An antibody binding this site on the ACB domain-containing protein from Gnathostomata faced a mixed chemical problem. The surface, built from helices and loops, was rich in acidic and other polar groups, with a few basic and hydrophobic side chains among them. Covering polar groups strips away their water, a cost that a binder generally has to repay with well-placed partners.

Target sequence: VWFKGESDIFKASVGKVSRFPSNDMMLKFYSYYKQATLGPCNIPRPGFWDAVGKAKWDAWNSLGDMEKEEAMSAYVDEMKLVGSTPTIF

Starting antibody Fv: VH: EVQLVQSGAEVKKPGSSVKVSCKASGYTFFNYWMHWVRQAPGQGLEWIGYIHSLLDIIKYAQKFQGRVTLTSDKSTSTAYMELSSLRSEDTAVYYCARATRIDRGFDVWGQGTTVTVSS VL: DIQMTQSPSSLSASVGDRVTITCRASEHIRNHLSWYQQKPGKVPKLLIYNANNLAEGVPSRFSGSGSGTDFTLTISSLQPEDVATYYCQHVDSDGATFGQGTRLEIK

Predicted starting complex, target first:
């Protein structure tokens, strides 16, 4: 639910996914992806009523001035962990 | 209200270990940086390390490398600092402190935990 | 490692005075500089973040300036409750460093 649209972007980026990532894992991908493509968080924090939006914003914002190249490298490293994990089921 | 509540004071012998807890409330714990800082009696502030629970990133100050371990439990919104091989010079007040960005100062501090190391 | 050097180490001023404390970083740290106030027996309190942003609930008589290596904390009109030790701090992904502190007293 948190990542309906982002889940589609994630699937396109990884190709085949051997298992569905947790909300935490998707939030980590989201933060690195946003940092890598848009740079430091530069939009207002969502209001108190939007708990999911706040969590996404906080994760992206937490990266501060992390360089886009560093964020892309972190994103790729996290995708390798997901893509290298075989599914027995 | 954002709060960080730390465990109580500890009296320890040299060579032992101490584990201080820091329970967070009022915010999404795992999305923020948690730092640990200590202050020896009459001295300034000394940074120990940080942890980000979501990103699984941990860093220690060089001085503490090998003796400190930072962990967290997302289900209880609690951060932990364990310092081993204690010496008398480790006597200090230990603080946890939150940061919203890796490059921004600490906007919320725990009340501090006094650790006394004496023989 | 980045070193943070505060000046002066202590100072005494009168109520109403303009007080200036400086902090020098050993290398360029952009605006990744914060200021803290610590009153005796209390936990540190964030005053300024990112060199010149006033933290929530901090009186407007406090202000910060500078970038790169040289930073300044200013109290425009000193009040009795401002007696404290003030610390500057740099933080980034490599870690954090505090200045050695500046004790501020009222004459």
């Amino acid at each position: 639910v948190w990542f309906k649209g982002e889940s589609d972007i994630f699937k396109a980026s990884v190709g085949k996914v051997s298992r569905f990532p947790s909300n935490d894992m998707m939030l980590k991908f989201y933060s690195y992806y946003k940092q890598a493509t848009l740079g430091p968080c530069n939009i207002p924090r969502p209001g108190f009523w939007d708990a999911v939006g706040k969590a996404k914003w906080d994760a992206w914002n937490s990266l501060g001035d992390m360089e886009k190249e560093e964020a892309m490298s972190a994103y790729v490293d996290e995708m390798k962990l997901v893509g290298s994990t075989p599914t027995i089921f | 209200e954002v709060q960080l509540v730390q465990s109580g004071a500890e009296v320890k012998k040299p060579g032992s270990s101490v584990k201080v807890s820091c329970k967070a409330s009022g915010y999404t714990f795992f999305n923020y940086w948690m730092h640990w800082v200590r202050q020896a009696p009459g001295q300034g502030l000394e940074w120990i390390g940080y942890i980000h629970s979501l990103l699984d990133i941990i860093k220690y100050a060089q001085k503490f490398q090998g003796r400190v371990t930072l962990t967290s439990d997302k289900s209880t919104s609690t951060a932990y600092m364990e310092l081993s091989s204690l010496r008398s010079e480790d006597t200090a007040v230990y603080y946890c402190a939150r940061a919203t960005r890796i490059d921004r100062g600490f906007d919320v501090w725990g009340q501090g935990t006094t650790v006394t190391v004496s023989s | 490692d980045i070193q943070m050097t505060q000046s002066p180490s202590s100072l005494s001023a009168s109520v109403g005075d303009r007080v200036t404390i400086t902090c020098r970083a050993s290398e360029h740290i952009r605006n990744h500089l914060s200021w803290y106030q610590q009153k005796p027996g209390k936990v540190p309190k964030l005053l300024i973040y990112n060199a010149n942003n006033l933290a929530e609930g901090v009186p407007s008589r406090f202000s910060g300036s500078g970038s790169g290596t040289d930073f300044t904390l200013t109290i425009s009109s000193l009040q009795p409750e401002d007696v404290a030790t003030y610390y500057c701090q740099h933080v980034d992904s490599d870690g954090a460093t505090f200045g050695q502190g500046t004790r501020l007293e009222i004459k």

All structures and changes in binding described here were computed, and none was measured in the lab. Residues are numbered sequentially along each chain, not by an antibody convention.

## Design 1: heavy-chain D103->N

In the starting antibody, heavy-chain D103 in CDR-H3 lay against target G64 and hydrogen-bonded to the backbone of target D65, close to that residue's negative charge. With the edit D103->N, predicted affinity fell. Asparagine kept the backbone bond and added another to D65, though it left G64, while heavy-chain R101 gained hydrogen bonds to target N61 and the backbone of target C41. These seemingly favorable contacts did not explain the decline. The starting antibody remained the current lead.

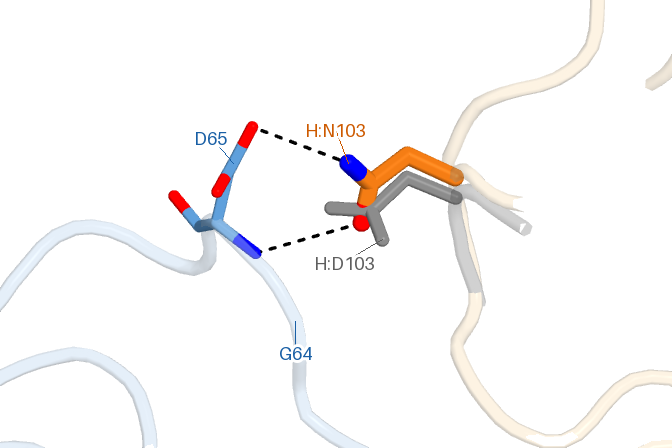
Heavy-chain D103->N beside target G64 and D65, with the old side chain in gray, the new one in orange and target residues in blue. These views use one predicted model apiece and draw its polar contacts as dashes; the description keeps to bonds found in a majority of the models.

## Design 2: heavy-chain T100->G

The edit T100->G removed a CDR-H3 side chain that only grazed target N61 and S62. Computed binding stayed about level, and the edit was not kept. Glycine made similarly faint contact, suggesting that threonine had contributed little, although heavy-chain Y32 lost its hydrogen bond to target D58.

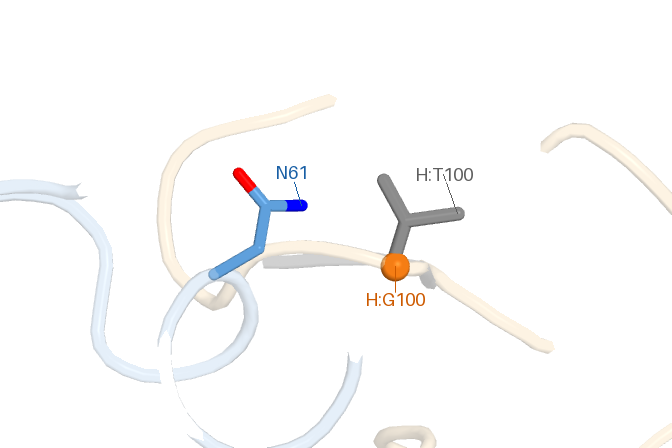
Heavy-chain T100->G, shown with target N61.

## Design 3: heavy-chain A99->G and I102->A

Two CDR-H3 residues were trimmed together: A99, which had no consistent target contact, and I102, whose backbone hydrogen-bonded to the backbone of target S62. The modelled interaction got weaker. Alanine preserved that bond, but heavy-chain D103 lost its bond to the backbone of target D65. Smaller residues may have loosened the loop, though neither edit could be blamed individually.

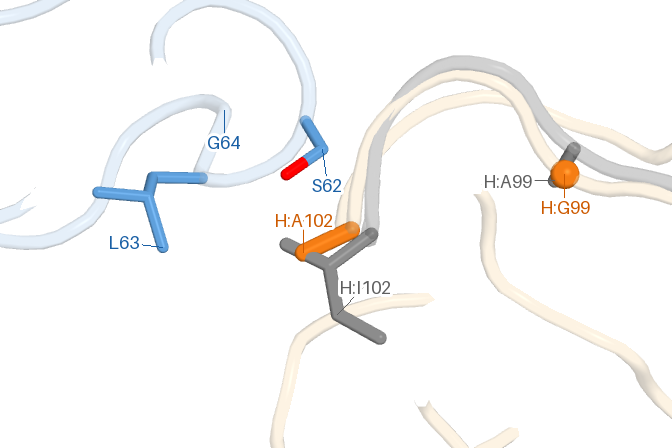
Heavy-chain A99->G and I102->A with target S62, L63 and G64.

## Design 4: heavy-chain M34->L and I57->R

This design paired M34->L, at a CDR-H1 position without lasting target contact, with I57->R in CDR-H2, where isoleucine merely brushed target Y32. Predicted affinity rose, and both edits were carried forward in the current lead. Heavy-chain R57 hydrogen-bonded to target Y32 and formed a salt bridge with target E70, while L34 stayed out of the interface. Arginine's long reach to an acidic partner was the likelier cause, although the edits were not separated here.

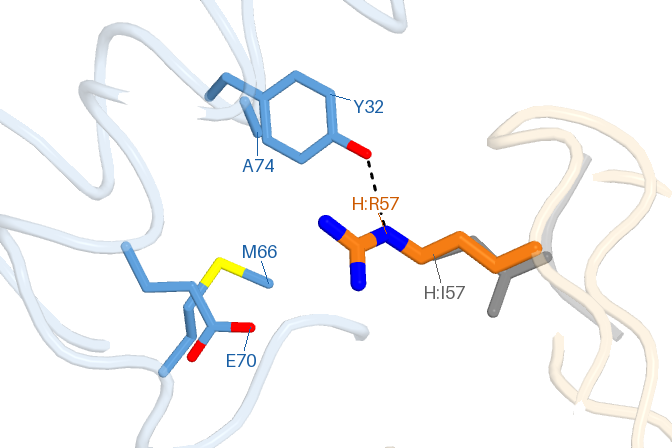
Heavy-chain I57->R with target Y32, M66, E70 and A74.

## Design 5: light-chain R30->K

In the current lead, light-chain R30 in CDR-L1 formed salt bridges with target D65 and E67. The edit R30->K left predicted affinity essentially unchanged and was not adopted. Lysine retained the positive charge but only skimmed E67, so those salt bridges probably added little.

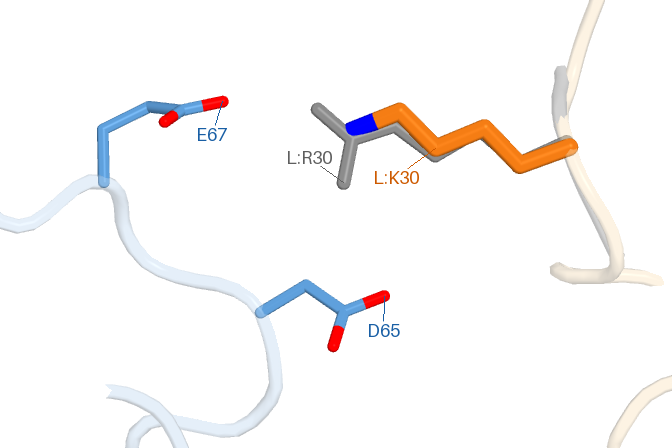
Light-chain R30->K with target D65 and E67.

## Design 6: heavy-chain N31->W

Heavy-chain N31 in CDR-H1 hydrogen-bonded to the backbone of target A55 and rested against target D58 and A59. After N31->W, computed binding went down sharply. The antibody could not be placed reliably on the target, leaving the new contacts unknown. Tryptophan may simply have been too large to sit so near the helix.

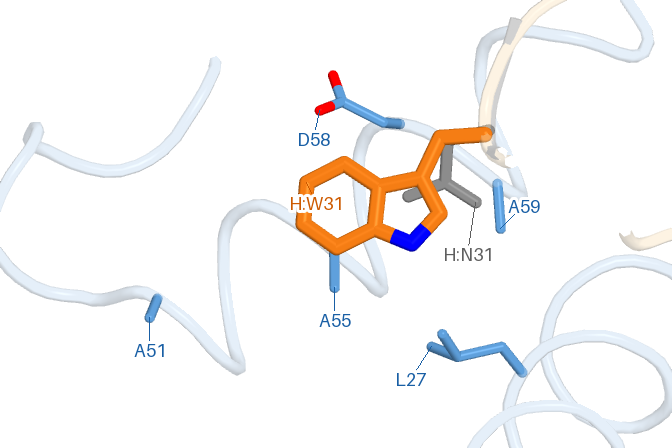
Heavy-chain N31->W with target L27, A51, A55, D58 and A59.

## Design 7: heavy-chain D103->Y

The edit D103->Y put an aromatic ring in place of the aspartate that touched target G64 and bonded to the backbone of target D65. This design was predicted to bind much more weakly. Tyrosine lay against D65 and hydrogen-bonded to target E70, but gave up the backbone bond. Heavy-chain L54 gained contact with target A59, whereas heavy-chain F30 left target L27, and heavy-chain Y32 and R57 lost their hydrogen bonds to target D58 and Y32, respectively. Such scattered changes suggested that the ring had shifted the whole interface.

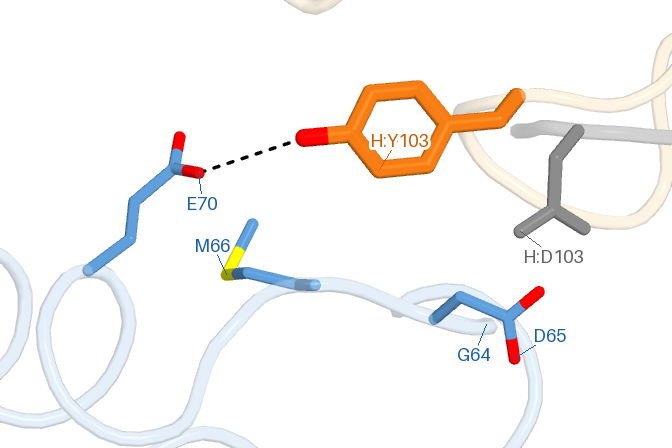
Heavy-chain D103->Y with target G64, D65, M66 and E70.

## Design 8: heavy-chain L54->D and D103->K

Here L54->D put a charge where a CDR-H2 leucine touched target D24 and L27, and D103->K reversed the charge beside target G64 and D65. The modelled interaction got far weaker, and no dependable arrangement of the complex emerged. Target D24 may have repelled the new aspartate, or lysine may have fitted poorly at heavy-chain position 103. The paired edits left this unresolved.

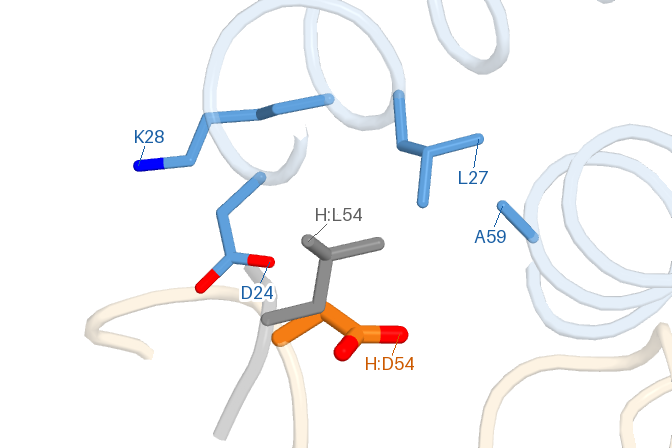
Heavy-chain L54->D, with the variant laid onto the earlier design's pose, beside target D24, L27, K28 and A59.

## Design 9: heavy-chain R57->M

The edit R57->M replaced the arginine bonded to target Y32 and E70 with a flexible, uncharged side chain. Predicted affinity fell. Methionine made neither the hydrogen bond nor the salt bridge and scarcely reached target Y32. Since heavy-chain L34 was still present, this supported arginine as a source of the gain in design 4.

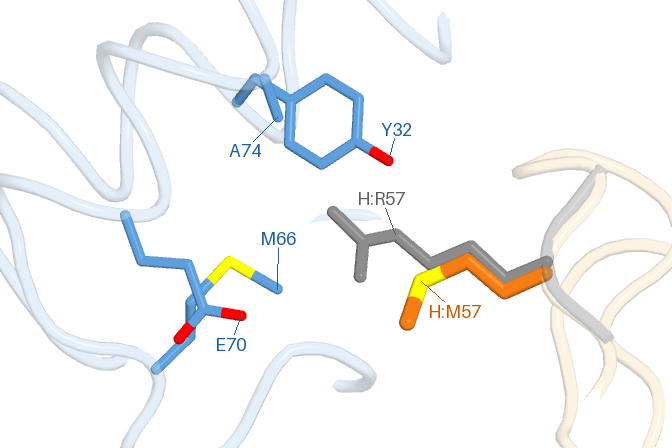
Heavy-chain R57->M with target Y32, M66, E70 and A74.

## Design 10: heavy-chain R57->E

With R57->E, the same partner of target Y32 and E70 switched from positive to negative. Computed binding went down steeply. Glutamate, like methionine, made only glancing contact with target Y32. Its larger penalty plausibly came from repulsion by target E70 on top of the lost bonds.

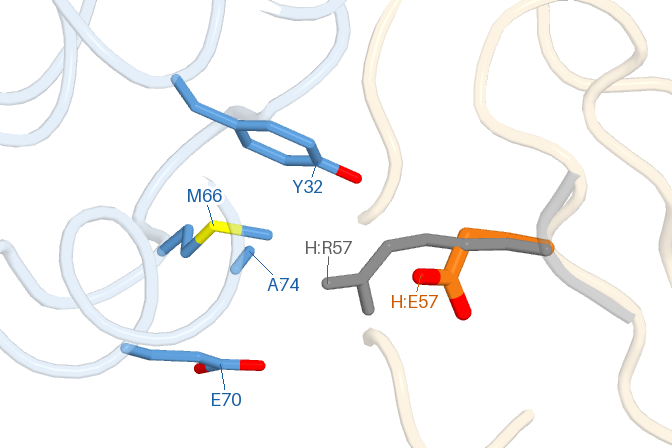
Heavy-chain R57->E with target Y32, M66, E70 and A74.

## Design 11: heavy-chain W33->F

Heavy-chain W33 in CDR-H1 hydrogen-bonded to the backbone of target S62. The edit W33->F brought a large fall in predicted affinity. Phenylalanine touched S62 but, lacking tryptophan's ring NH, could not donate that bond. Heavy-chain R101 and I102 gained contacts with target S62 and L63, respectively, yet heavy-chain Y32 and H52 lost hydrogen bonds to target D58 and S62, and heavy-chain N31 left target A59. Tryptophan therefore seemed to help position its neighbors as well.

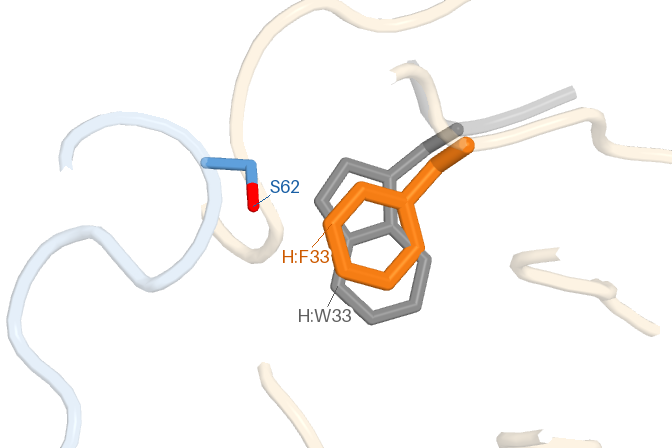
Heavy-chain W33->F beside target S62.

## Design 12: light-chain H32->F

Light-chain H32 in CDR-L1 both leaned on target D65 and hydrogen-bonded to it. After H32->F, the antibody was predicted to bind more weakly. Phenylalanine kept the contact without the bond, probably covering part of an acidic group while offering it no polar partner.

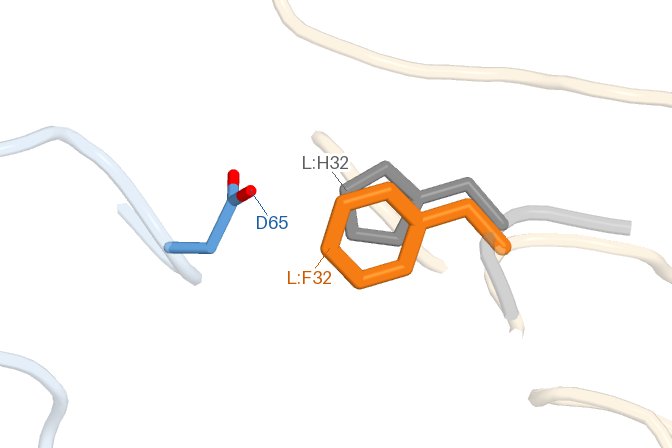
Light-chain H32->F beside target D65.

## Design 13: heavy-chain L54->Y

The edit L54->Y enlarged the side chain lying against target D24 and L27. The modelled interaction got much weaker. Tyrosine touched the same residues, so the contacts offered no explanation. One possibility was that its long, rigid ring suited the space less well than leucine.

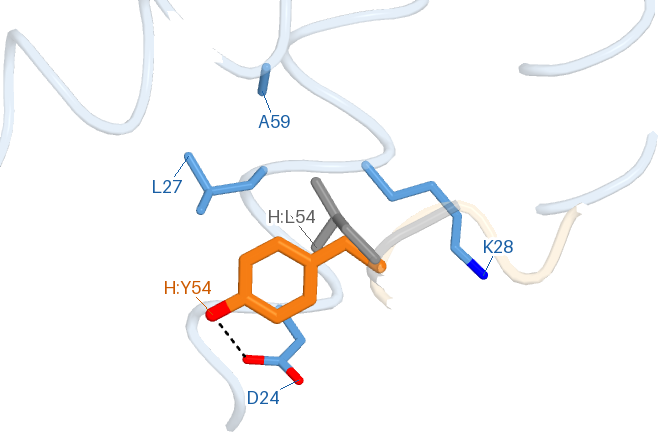
Heavy-chain L54->Y with target D24, L27, K28 and A59.

## Design 14: heavy-chain R101->F

Heavy-chain R101 in CDR-H3 ran along target N61 and G64 and formed a salt bridge with target D65. With R101->F, computed binding went down a long way. The resulting complex was too uncertain for its contacts to be read. Losing a positive, hydrogen-bonding group beside this acidic loop was a plausible cause.

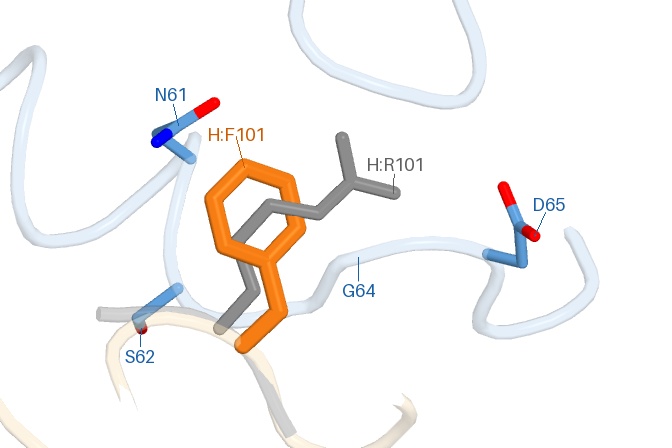
Heavy-chain R101->F with target N61, S62, G64 and D65.

## Design 15: heavy-chain R57->Y

The edit R57->Y exchanged the arginine engaging target Y32 and E70 for a neutral ring bearing a hydroxyl. Predicted affinity fell sharply. Tyrosine still hydrogen-bonded to target Y32 and also touched target M66, but the salt bridge was gone. Nearby, target K28 gained a hydrogen bond with the backbone of heavy-chain L54 and lost contact with heavy-chain L55. The bond to target Y32 apparently could not make up for the missing charge and altered loop packing.

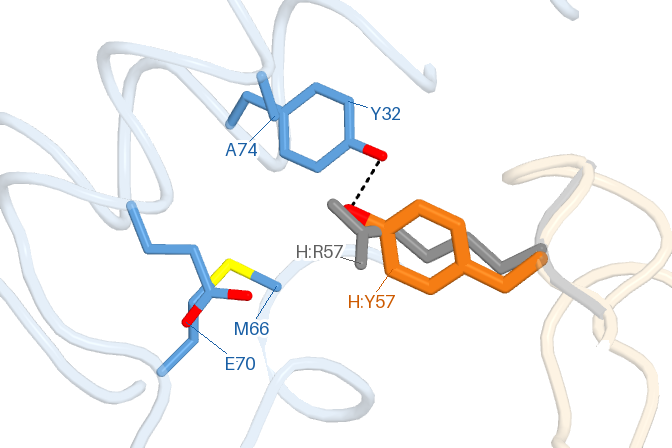
Heavy-chain R57->Y with target Y32, M66, E70 and A74.

## Design 16: heavy-chain N31->I

With N31->I, a branched hydrophobic residue replaced the asparagine that bonded to the backbone of target A55 and touched target D58 and A59. The modelled interaction got stronger, and this design became the current lead. Isoleucine gave up the hydrogen bond but nestled against A55, D58 and A59, while heavy-chain F30 gained contact with target D24. The alanines on this helix face probably suited a nonpolar partner, provided it was more compact than tryptophan.

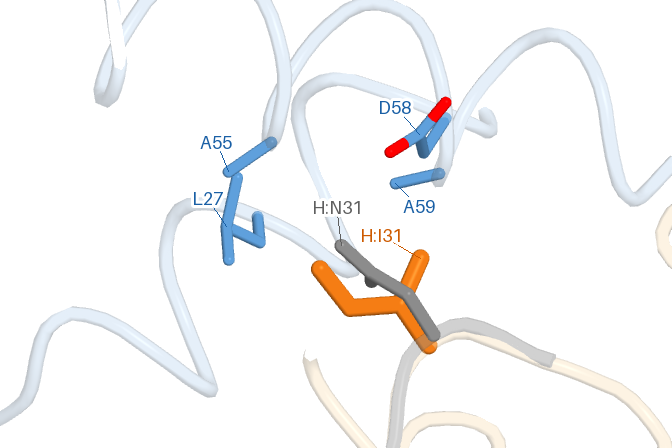
Heavy-chain N31->I with target L27, A55, D58 and A59.

## Design 17: heavy-chain L55->F

Heavy-chain L55 in CDR-H2 sat against target K28 and Y32. Computed binding went up with L55->F, and the edit joined the current lead. Phenylalanine retained those contacts and extended to target S31 and L63, although heavy-chain H52 lost its hydrogen bond to target S62. The broader ring seemed to fill space between the target's helices well enough to outweigh that loss.

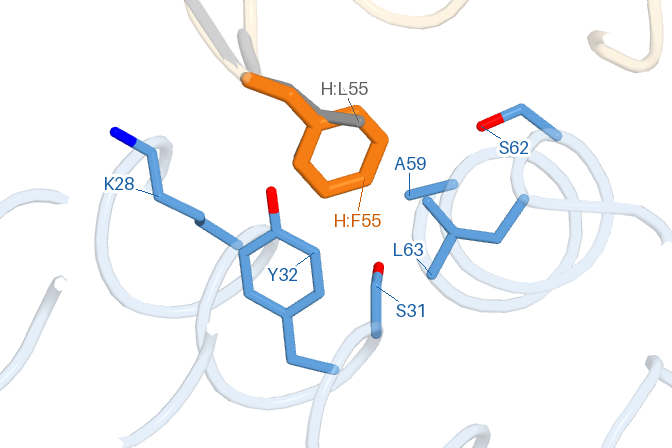
Heavy-chain L55->F with target K28, S31, Y32, A59, S62 and L63.

## Design 18: heavy-chain D103->S

The edit D103->S shortened and neutralized the residue that touched target G64 and bonded to the backbone of target D65. The design was predicted to bind far more weakly, and it yielded no trustworthy binding geometry. Since asparagine, the closest mimic, had cost least at this position, aspartate's shape probably mattered, perhaps along with its charge.

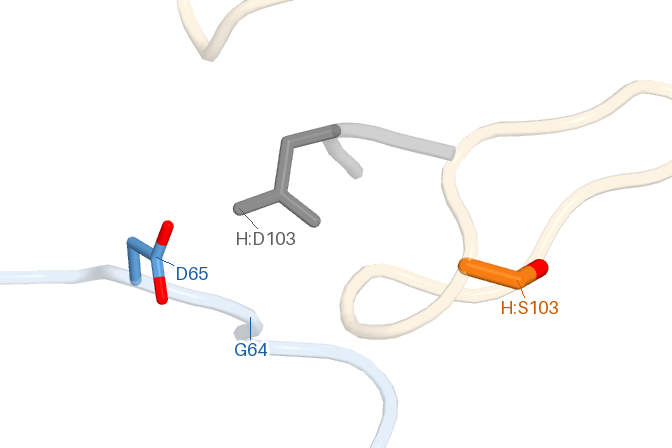
Heavy-chain D103->S, with the variant laid onto the earlier design's pose, beside target G64 and D65.

## What the predictions favored

Design 17 was the best overall. It carried the heavy-chain edits N31->I, M34->L, L55->F and I57->R with an unchanged light chain. Its interface was modelled with confidence, and it was predicted to bind far more tightly than the starting antibody.

Final sequence: VH: EVQLVQSGAEVKKPGSSVKVSCKASGYTFFIYWLHWVRQAPGQGLEWIGYIHSLFDRIKYAQKFQGRVTLTSDKSTSTAYMELSSLRSEDTAVYYCARATRIDRGFDVWGQGTTVTVSS VL: DIQMTQSPSSLSASVGDRVTITCRASEHIRNHLSWYQQKPGKVPKLLIYNANNLAEGVPSRFSGSGSGTDFTLTISSLQPEDVATYYCQHVDSDGATFGQGTRLEIK

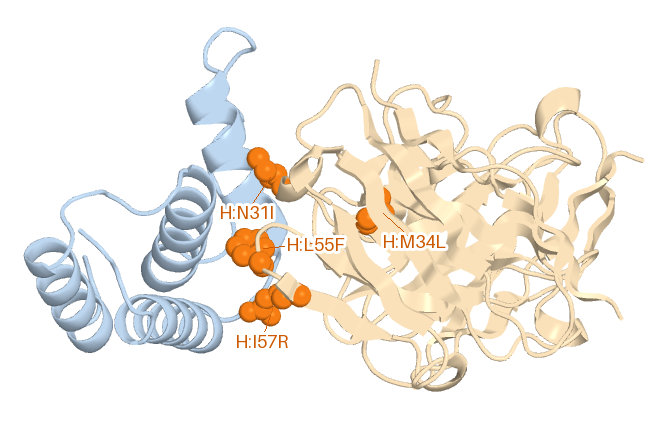
The whole final complex, with the target in pale blue, the antibody in pale orange and side chains that differ from the start as orange spheres.

Against the target's helices, the predictions favored hydrophobic side chains sized to each spot: a compact isoleucine at heavy-chain 31 over target A55 and A59, leucine at heavy-chain 54 by target L27, and phenylalanine at heavy-chain 55 reaching target Y32 and L63.

At the acidic groups, they favored positive charges or hydrogen-bond partners, namely heavy-chain R57 for target E70, and heavy-chain R101 and light-chain H32 for target D65. The target's backbone was best served by heavy-chain W33 at S62 and heavy-chain D103 at D65, despite the like charges of the latter pair. Salt bridges from heavy-chain D56 and K74 to target K28 and D24 persisted, but their value was untested.

The predictions argued against tryptophan at heavy-chain 31, tyrosine at heavy-chain 54, removing the positive charge at heavy-chain 57 or 101, replacing heavy-chain D103, and trimming heavy-chain 99 and 102 together. They also disfavored phenylalanine at heavy-chain 33 and light-chain 32, where the preferred rings were those able to form a hydrogen bond.